Interviewer: What is the target?

Designer: A putative bacterial pterin-4-alpha-carbinolamine dehydratase, paired here with an antibody Fv. Every structure and every effect on binding comes from computation rather than experiment.

Interviewer: The target sequence is MRTNDANKLLANRSCRSCVWGVKLPGEKIGEYKSQISSEWSFESDGGIEKLYRRWKFKNFNEAKAFVDKISELAEAEGHHPDITFSYDYVEIVLYTHKAGGLAEEDFILAAKIDKIL

The starting Fv is VH: EVQLVESGGGLVQPGGSLRLSCAASGFTISDGEIHWVRQSPGKGLEWVARIIPSQDSPRYADSVKGRFTISADTSKNTAYLQMNSLRAEDTAIYYCSRKPLDSEVALDYWGQGTLVTVSS VL: DIQMTQSPILLSASVGDRVTITCRASQDIISNLAWYQQRTNGSPRLLIYSASKLLSGVPSRFSGSRSGTDFTLTISSLQPEDEADYYCQQDYLLPYTFGAGTKVEIK

Computed backbone of the complex, before any changes:
């Protein structure tokens, strides 16, 4: 990827600069899917498309540390996932309520979360 | 050679339980997803459950949620489907199949299937 | 859930014929569509993934295409061993869903 394309990468963009709450068309979802980890699962829940991913950890302290990093990122970006964690795992769900599904900010945050570990 | 071998099917009464096994060889189950898909004359092919063993991340079809539990034992390279509170409509051939992680490829290898019959 | 509508249910053709099977998704699934073959007493066998990509080892007479939410499996010259049931499947969103199938018979 050339340097001038780096500014278009999801991980380099800001959720604060999005047109927030706009459901993405399929071609954009396909484009953005290629920029996030294949470990994100695309799932329908109550007719709403969402991104799911789980990480395994050795213990609760490591799981909590990851949650803390995600929380800082979410605050900085102004977009917040559903976070579930327990002794040895963290699960993240991304979607945008206002959009009724997947919006640009969901993919931006997913791409940034991919870079934490 | 990649292989998946299902076992544990049989005849069971409504309300009963069975545990299916999916023994994998020729690949490591932690490198992908393991899916259970069932086939019946009335409903054709129906996705049932998936686990991503590296994430320990199970997912279920609504028709089985709360009754079935998918799991993986990476030390035995085997996935399991625990089926509780079985109903007549669960009667089917159950296949396990693989979906590679980090790939566009769909369910590329399937086992031979194991028959589950739920009948009074 | 995404519904996959497959047609025809039954297709009878001669060896050498060009055969087409269609599958329509109830919503946009991009190119996340797979085609499977299942011979009598056999397990499903993946033929095509990502709508148009041929799995290694599958004969080149099989091809797939997409137009919006309409997908087509084509067998360019039907062979006796192609007598089977064929299923489409979306793998865009869980729960994954399958078409009802097309039985291809040799006349």
């Amino acid at each position: 990827m050339r340097t001038n394309d780096a500014n278009k990468l999801l991980a380099n963009r800001s959720c604060r600069s999005c047109v927030w709450g706009v459901k993405l068309p399929g071609e954009k979802i396909g484009e953005y899917k290629s920029q996030i980890s294949s470990e994100w699962s695309f799932e329908s829940d109550g007719g709403i498309e969402k991104l799911y991913r789980r990480w395994k950890f050795k213990n609760f302290n490591e799981a909590k540390a990851f949650v803390d990093k995600i929380s800082e990122l979410a605050e900085a970006e102004g977009h917040h996932p559903d976070i579930t964690f327990s002794y040895d795992y963290v699960e993240i769900v991304l979607y945008t309520h206002k959009a009724g599904g997947l919006a640009e900010e969901d993919f931006i945050l997913a791409a940034k979360i991919d870079k934490i570990l | 050679e990649v292989q998946l071998v299902e076992s544990g099917g049989g005849l069971v009464q409504p309300g009963g339980s069975l545990r299916l096994s999916c023994a994998a060889s020729g690949f490591t189950i932690s490198d992908g997803e393991i899916h259970w898909v069932r086939q019946s004359p009335g409903k054709g092919l129906e996705w049932v459950a998936r686990i991503i063993p590296s994430q320990d991340s199970p997912r279920y079809a609504d028709s089985v949620k709360g009754r079935f539990t998918i799991s993986a034992d990476t030390s035995k390279n085997t996935a399991y489907l625990q089926m509780n509170s079985l109903r007549a409509e669960d009667t089917a051939i159950y296949y396990c199949s693989r979906k590679p992680l980090d790939s566009e490829v769909a369910l590329d290898y399937w086992g031979q299937g194991t028959l589950v019959t739920v009948s009074s | 859930d995404i519904q996959m509508t497959q047609s025809p249910i039954l297709l009878s053709a001669s060896v050498g014929d060009r055969v087409t099977i269609t599958c329509r998704a109830s919503q946009d699934i991009i190119s996340n569509l797979a085609w499977y073959q299942q011979r009598t007493n056999g397990s499903p066998r993946l033929l095509i993934y990502s709508a148009s990509k041929l799995l290694s080892g599958v004969p080149s007479r099989f091809s797939g295409s997409r137009s919006g939410t309409d997908f087509t499996l084509t067998i360019s010259s039907l062979q006796p061993e192609d007598e089977a049931d064929y299923y489409c499947q979306q793998d865009y969103l869980l729960p994954y869903t399958f078409g009802a199938g097309t039985k291809v018979e040799i006349k």

Where is the site?

Designer: It spans a helical patch (G26, I29, G30, K33), a loop (S38, E39) and strands carrying S41 to S44, E49, Y52 to R54, K56 and E91. Numbering is sequential along each chain. H: and L: mark the antibody's heavy and light chains, and unprefixed residues are the target's.

Interviewer: Is H:Q55Y a change I'd regret ordering?

Designer: Probably; predicted binding is far worse than at the start. In CDR-H2, H:Q55 hydrogen-bonds to E39's side chain and backbone and rests against R54. The mutant has no reliable pose, perhaps because a rigid ring cannot replace that flexible amide.

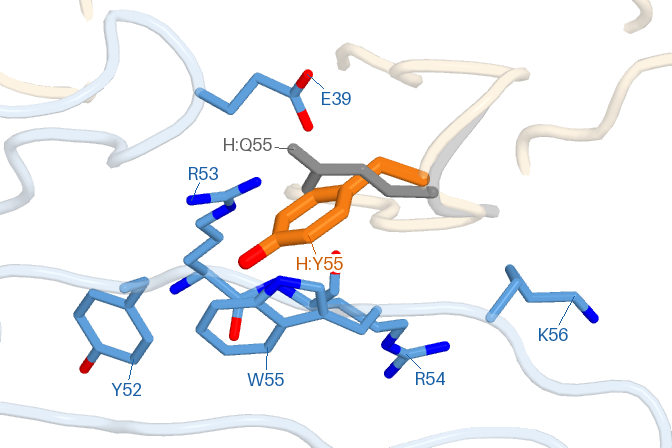
H:Q55Y overlaid on the earlier pose near E39, R54 and K56, with the old side chain gray, the new orange and target residues blue. Here and below, any dashes link polar atoms that lie close in one sampled model; a bond that most other predictions lack is treated as absent in the text.

Interviewer: Where does H:L101F stand against the incumbent, our best design so far?

Designer: Ahead in predicted binding, so it stays. In CDR-H3, leucine only grazes S38 and E39, while phenylalanine packs against both. Its broader ring probably covers the loop better.

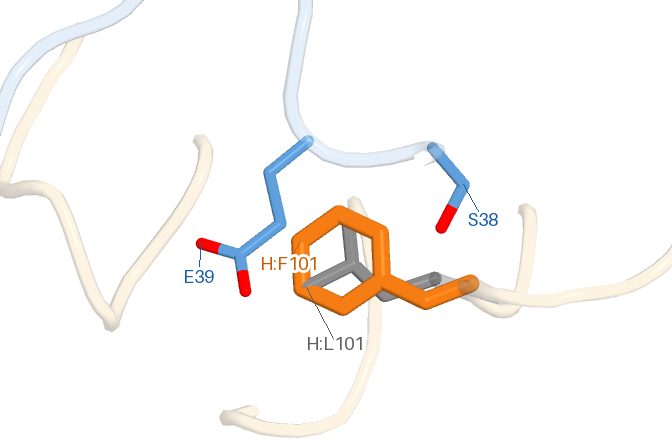
H:L101F beside S38 and E39.

Interviewer: True or false: with L:L94V, the antibody no longer binds as well.

Designer: False; it is predicted to bind better, and becomes the incumbent. Oddly, this CDR-L3 position loses its packing on E43 and its backbone hydrogen bonds with F42 and S44. Heavy-chain contacts shift too, with H:S54 gaining a hydrogen bond to E39, but nothing clearly explains the improvement.

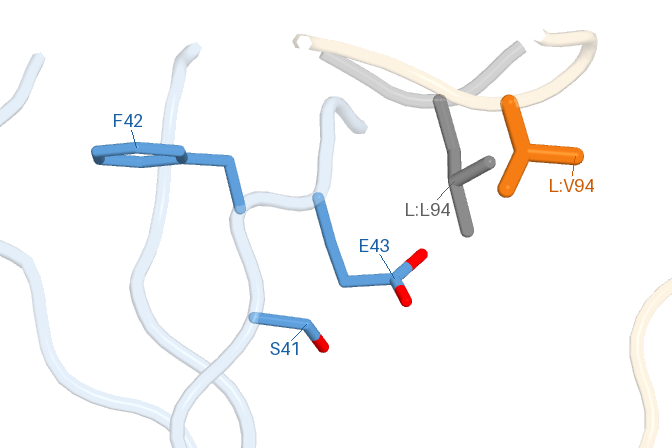
L:L94V near S41, F42 and E43.

Interviewer: Does H:P53A/H:S57K/H:F101L do anything to binding?

Designer: Yes, it greatly weakens predicted binding. H:A53 loses proline's faint touch on K56. H:K57 forms a salt bridge with E91 but sits near positive R54, and H:D56 lets go of R54 and K56. Restoring H:L101 also gives up S38. Repulsion may contribute, though the causes are entangled.

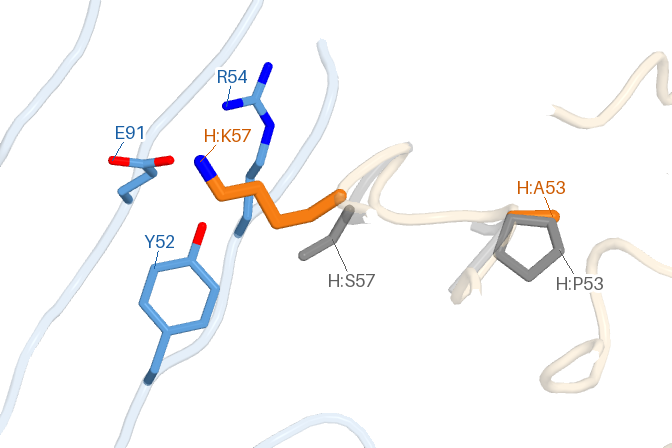
H:S57K and H:P53A with Y52, R54 and E91.

Interviewer: Would I regret ordering L:I30V?

Designer: Probably; predicted binding gets worse. In CDR-L1, isoleucine lies against G26 and F42, while valine keeps only G26. One carbon shorter, it seems to lack the reach.

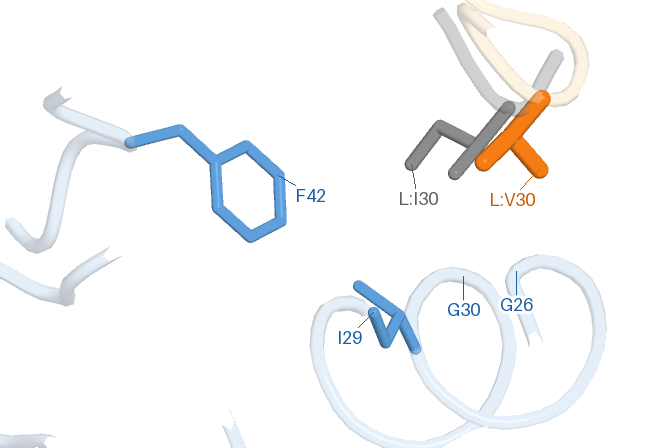
L:I30V beside G26, I29, G30 and F42.

Interviewer: Where does H:R50E/H:F101T/L:Q27Y stand?

Designer: Far behind in the predictions, without a dependable pose. H:R50 and L:Q27 make only glancing contacts in the incumbent, but H:F101 packs on S38 and E39. Losing that ring could hurt, as could placing glutamate near E43.

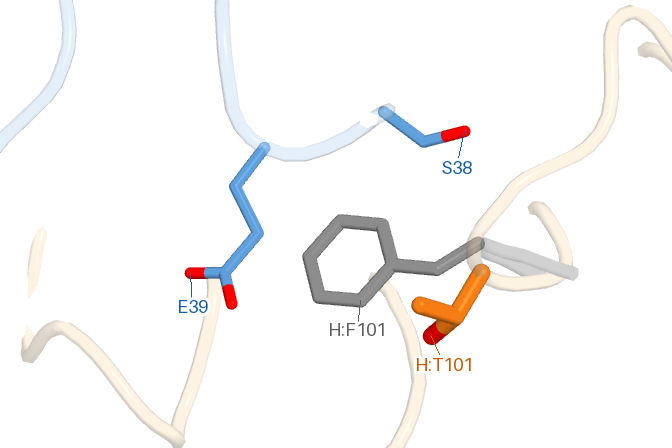
H:F101T overlaid on the earlier pose beside S38 and E39.

Interviewer: True or false: L:L55Q binds less well than the incumbent.

Designer: False; it is expected to bind about as well, and the incumbent stays. Neither residue at this CDR-L2 position makes lasting contact with the target.

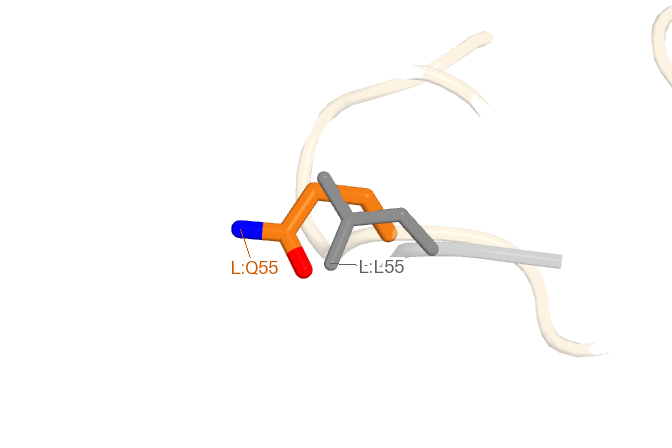
L:L55Q, with no target residue close enough to draw.

Interviewer: Does H:T28S/H:E33S/H:P100L do anything?

Designer: Yes, it strengthens predicted binding, and all three changes carry forward. These CDR-H1 and CDR-H3 positions have no steady target contact before or after. Elsewhere, H:R50 regains a hydrogen bond to S41 and H:R59 packs on E43 again, while some bonds to E39 go. The benefit is presumably indirect, perhaps from loop shape or less negative charge.

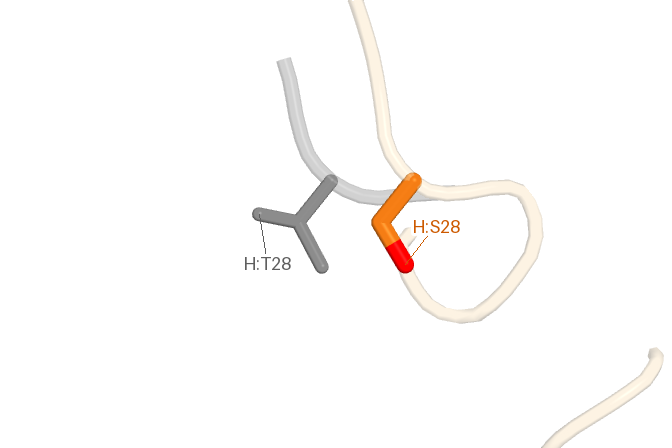
H:T28S, with no target residue within drawing range.

Interviewer: Is L:Y92D/L:L93P something I'd regret ordering?

Designer: Probably; predicted binding falls sharply, and no trustworthy pose emerges. In CDR-L3, L:Y92 packs on I29, F42 and E49 and hydrogen-bonds to E49, while L:L93 lies against F42, E43 and E49. Aspartate may repel E49, and proline may distort the loop.

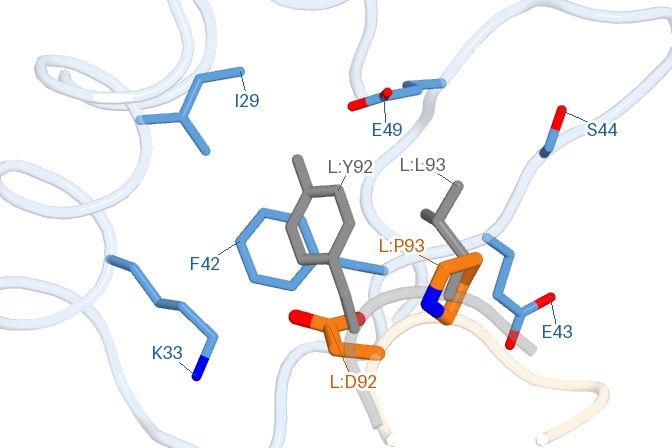
L:Y92D/L:L93P overlaid on the earlier pose near I29, F42, E43 and E49.

Interviewer: Where does L:L93R stand against the incumbent?

Designer: Behind, by prediction. Arginine packs on F42 and S44 and forms a salt bridge with E49, but leucine's contact with E43 goes, and L:Y92 slips off I29. Compact nonpolar packing appears to be worth more here than a charge pair.

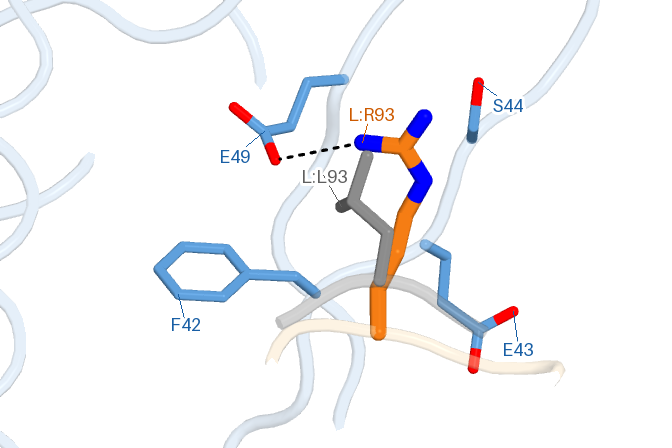
L:L93R among F42, E43, S44 and E49.

Interviewer: True or false: L:I30Q/L:Y92V/L:L93H binds less well.

Designer: True; the predicted loss is large. L:Q30 hydrogen-bonds to G26's backbone but leaves I29 and G30. L:V92 merely brushes K33 and F42, and L:H93 holds only E49. L:V94, which has re-engaged the target in the incumbent, loses F42 and E43. The new hydrogen bonds apparently cannot repay the lost packing.

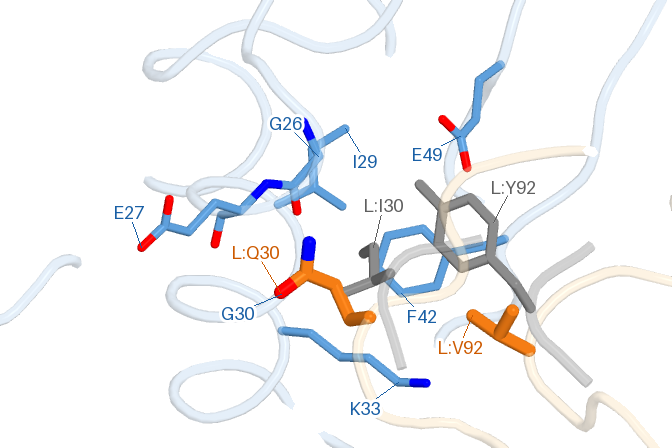
L:I30Q and L:Y92V near G26, I29, G30, K33, F42 and E49.

Interviewer: Does H:R50Y affect binding at all?

Designer: Yes, it severely weakens predicted binding. This CDR-H2 arginine hydrogen-bonds to S41 and forms a salt bridge with E43, whereas tyrosine scarcely reaches either. The positive charge is probably what this spot needs.

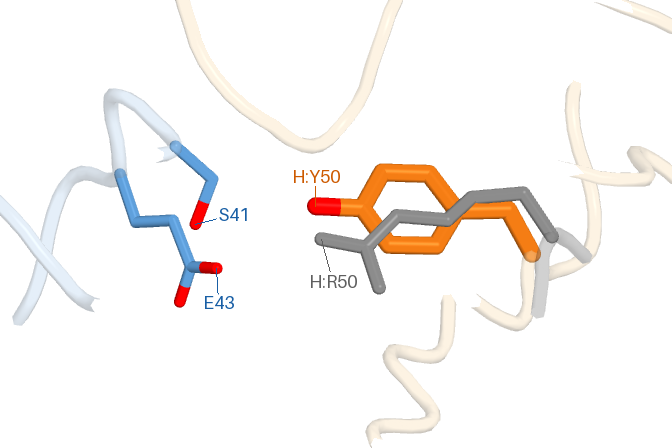
H:R50Y facing S41 and E43.

Interviewer: Would I regret ordering H:S54L/L:L93Q?

Designer: Probably; predicted binding is much worse, and the pose is uncertain. H:S54 only skims E39 and K56, while L:L93 packs on F42, E43 and E49. Either change could be responsible, though losing L:L93 echoes the arginine result.

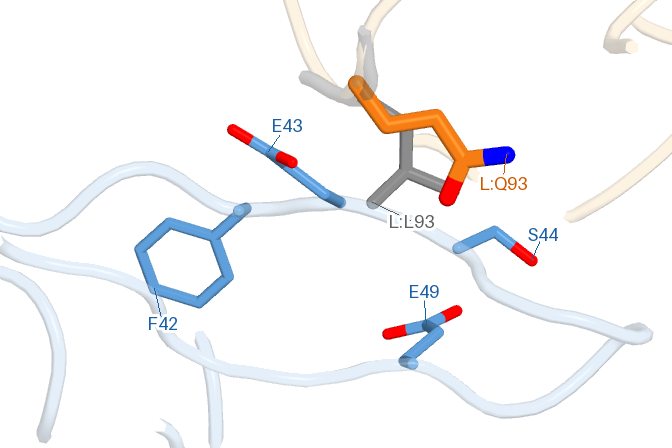
L:L93Q overlaid on the earlier pose near F42, E43, S44 and E49.

Interviewer: Where does H:S54K/L:Y96N stand?

Designer: Ahead in predicted binding, so both changes stay. Lysine turns serine's faint contact with E39 into packing and a salt bridge, while L:N96 drops tyrosine's marginal touch on S41. L:Q27 gains a hydrogen bond to E49, and L:V94 a backbone bond with S44. The charge pairing is a plausible cause, but neither change is tested alone.

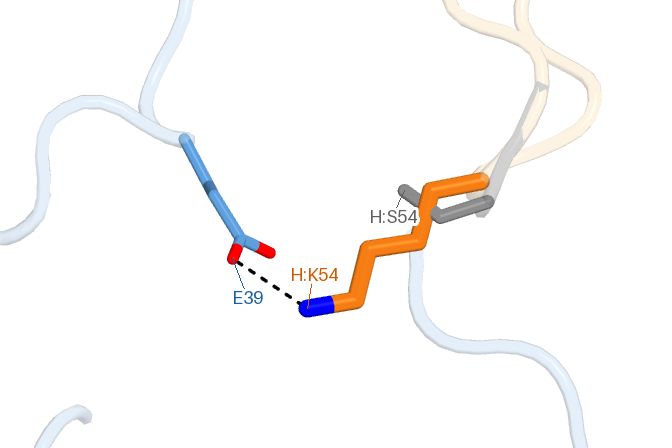
H:S54K beside E39.

Interviewer: True or false: H:K54D/H:F101S no longer binds as well as the incumbent.

Designer: True; it is predicted to bind less well. Aspartate loses the E39 salt bridge and just grazes K56. Serine trades the ring's packing on S38 and E39 for a backbone hydrogen bond to S38, while H:D102 loses its own. Both losses may matter.

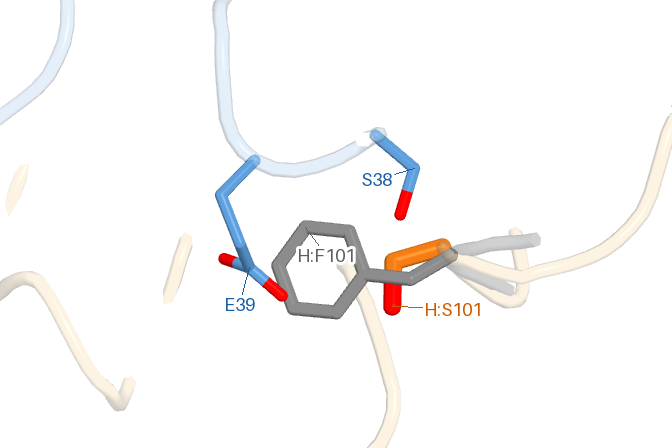
H:F101S beside S38 and E39.

Interviewer: Does L:Y92F do anything to binding?

Designer: Not really; the prediction is about level, so tyrosine stays. Phenylalanine keeps I29 but loses F42 and E49, including the hydrogen bond. The hydroxyl seems dispensable.

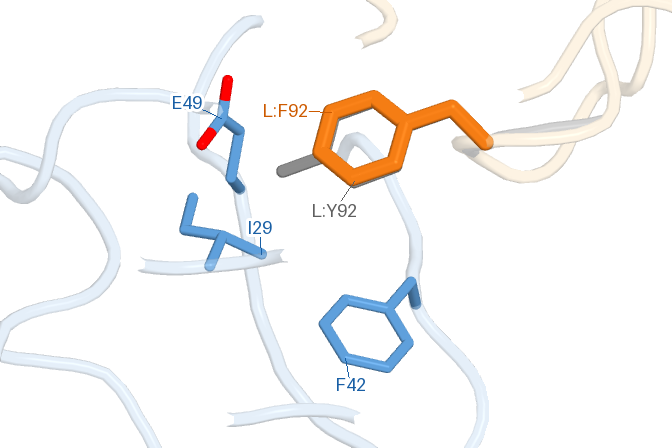
L:Y92F near I29, F42 and E49.

Interviewer: Which design is best overall?

Designer: The one carrying H:T28S/H:E33S/H:S54K/H:P100L/H:L101F/L:L94V/L:Y96N. It has a confidently modelled interface and far better predicted binding than the start. Its sequence is VH: EVQLVESGGGLVQPGGSLRLSCAASGFSISDGSIHWVRQSPGKGLEWVARIIPKQDSPRYADSVKGRFTISADTSKNTAYLQMNSLRAEDTAIYYCSRKLFDSEVALDYWGQGTLVTVSS VL: DIQMTQSPILLSASVGDRVTITCRASQDIISNLAWYQQRTNGSPRLLIYSASKLLSGVPSRFSGSRSGTDFTLTISSLQPEDEADYYCQQDYLVPNTFGAGTKVEIK

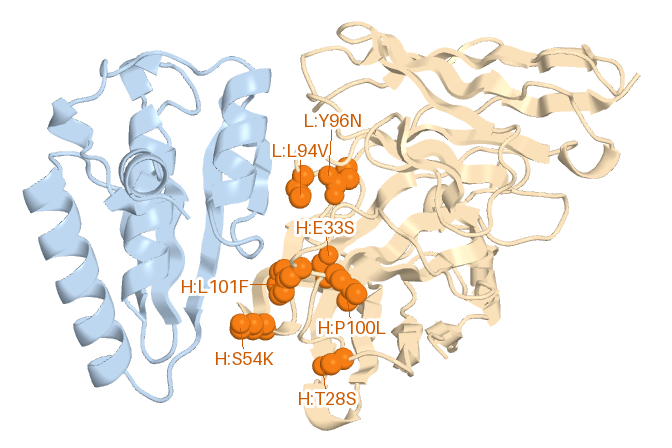
The final complex, with the target pale blue, the antibody pale orange and side chains that differ from the start as orange spheres.

Interviewer: What does this target want from a binder?

Designer: The predictions favor positive side chains facing its glutamates: H:R50 at E43, H:R59 at E43 and E91, and probably H:K54 at E39. They favor glutamine at H:55, hydrogen-bonding to the backbone of E39 and R54, and an aromatic ring at H:101 over S38 and E39.

On the light chain, they favor nonpolar packing: isoleucine at L:30 against the helix, an aromatic at L:92 against I29, and leucine at L:93 against F42. Valine suits L:94, whose backbone pairs with F42 and S44.

They argue against tyrosine at H:50 or H:55, shortening L:I30, and trading the light chain's packing for polar contacts. Acids near the glutamates and lysine beside R54 also look risky, though that evidence comes only from combined changes.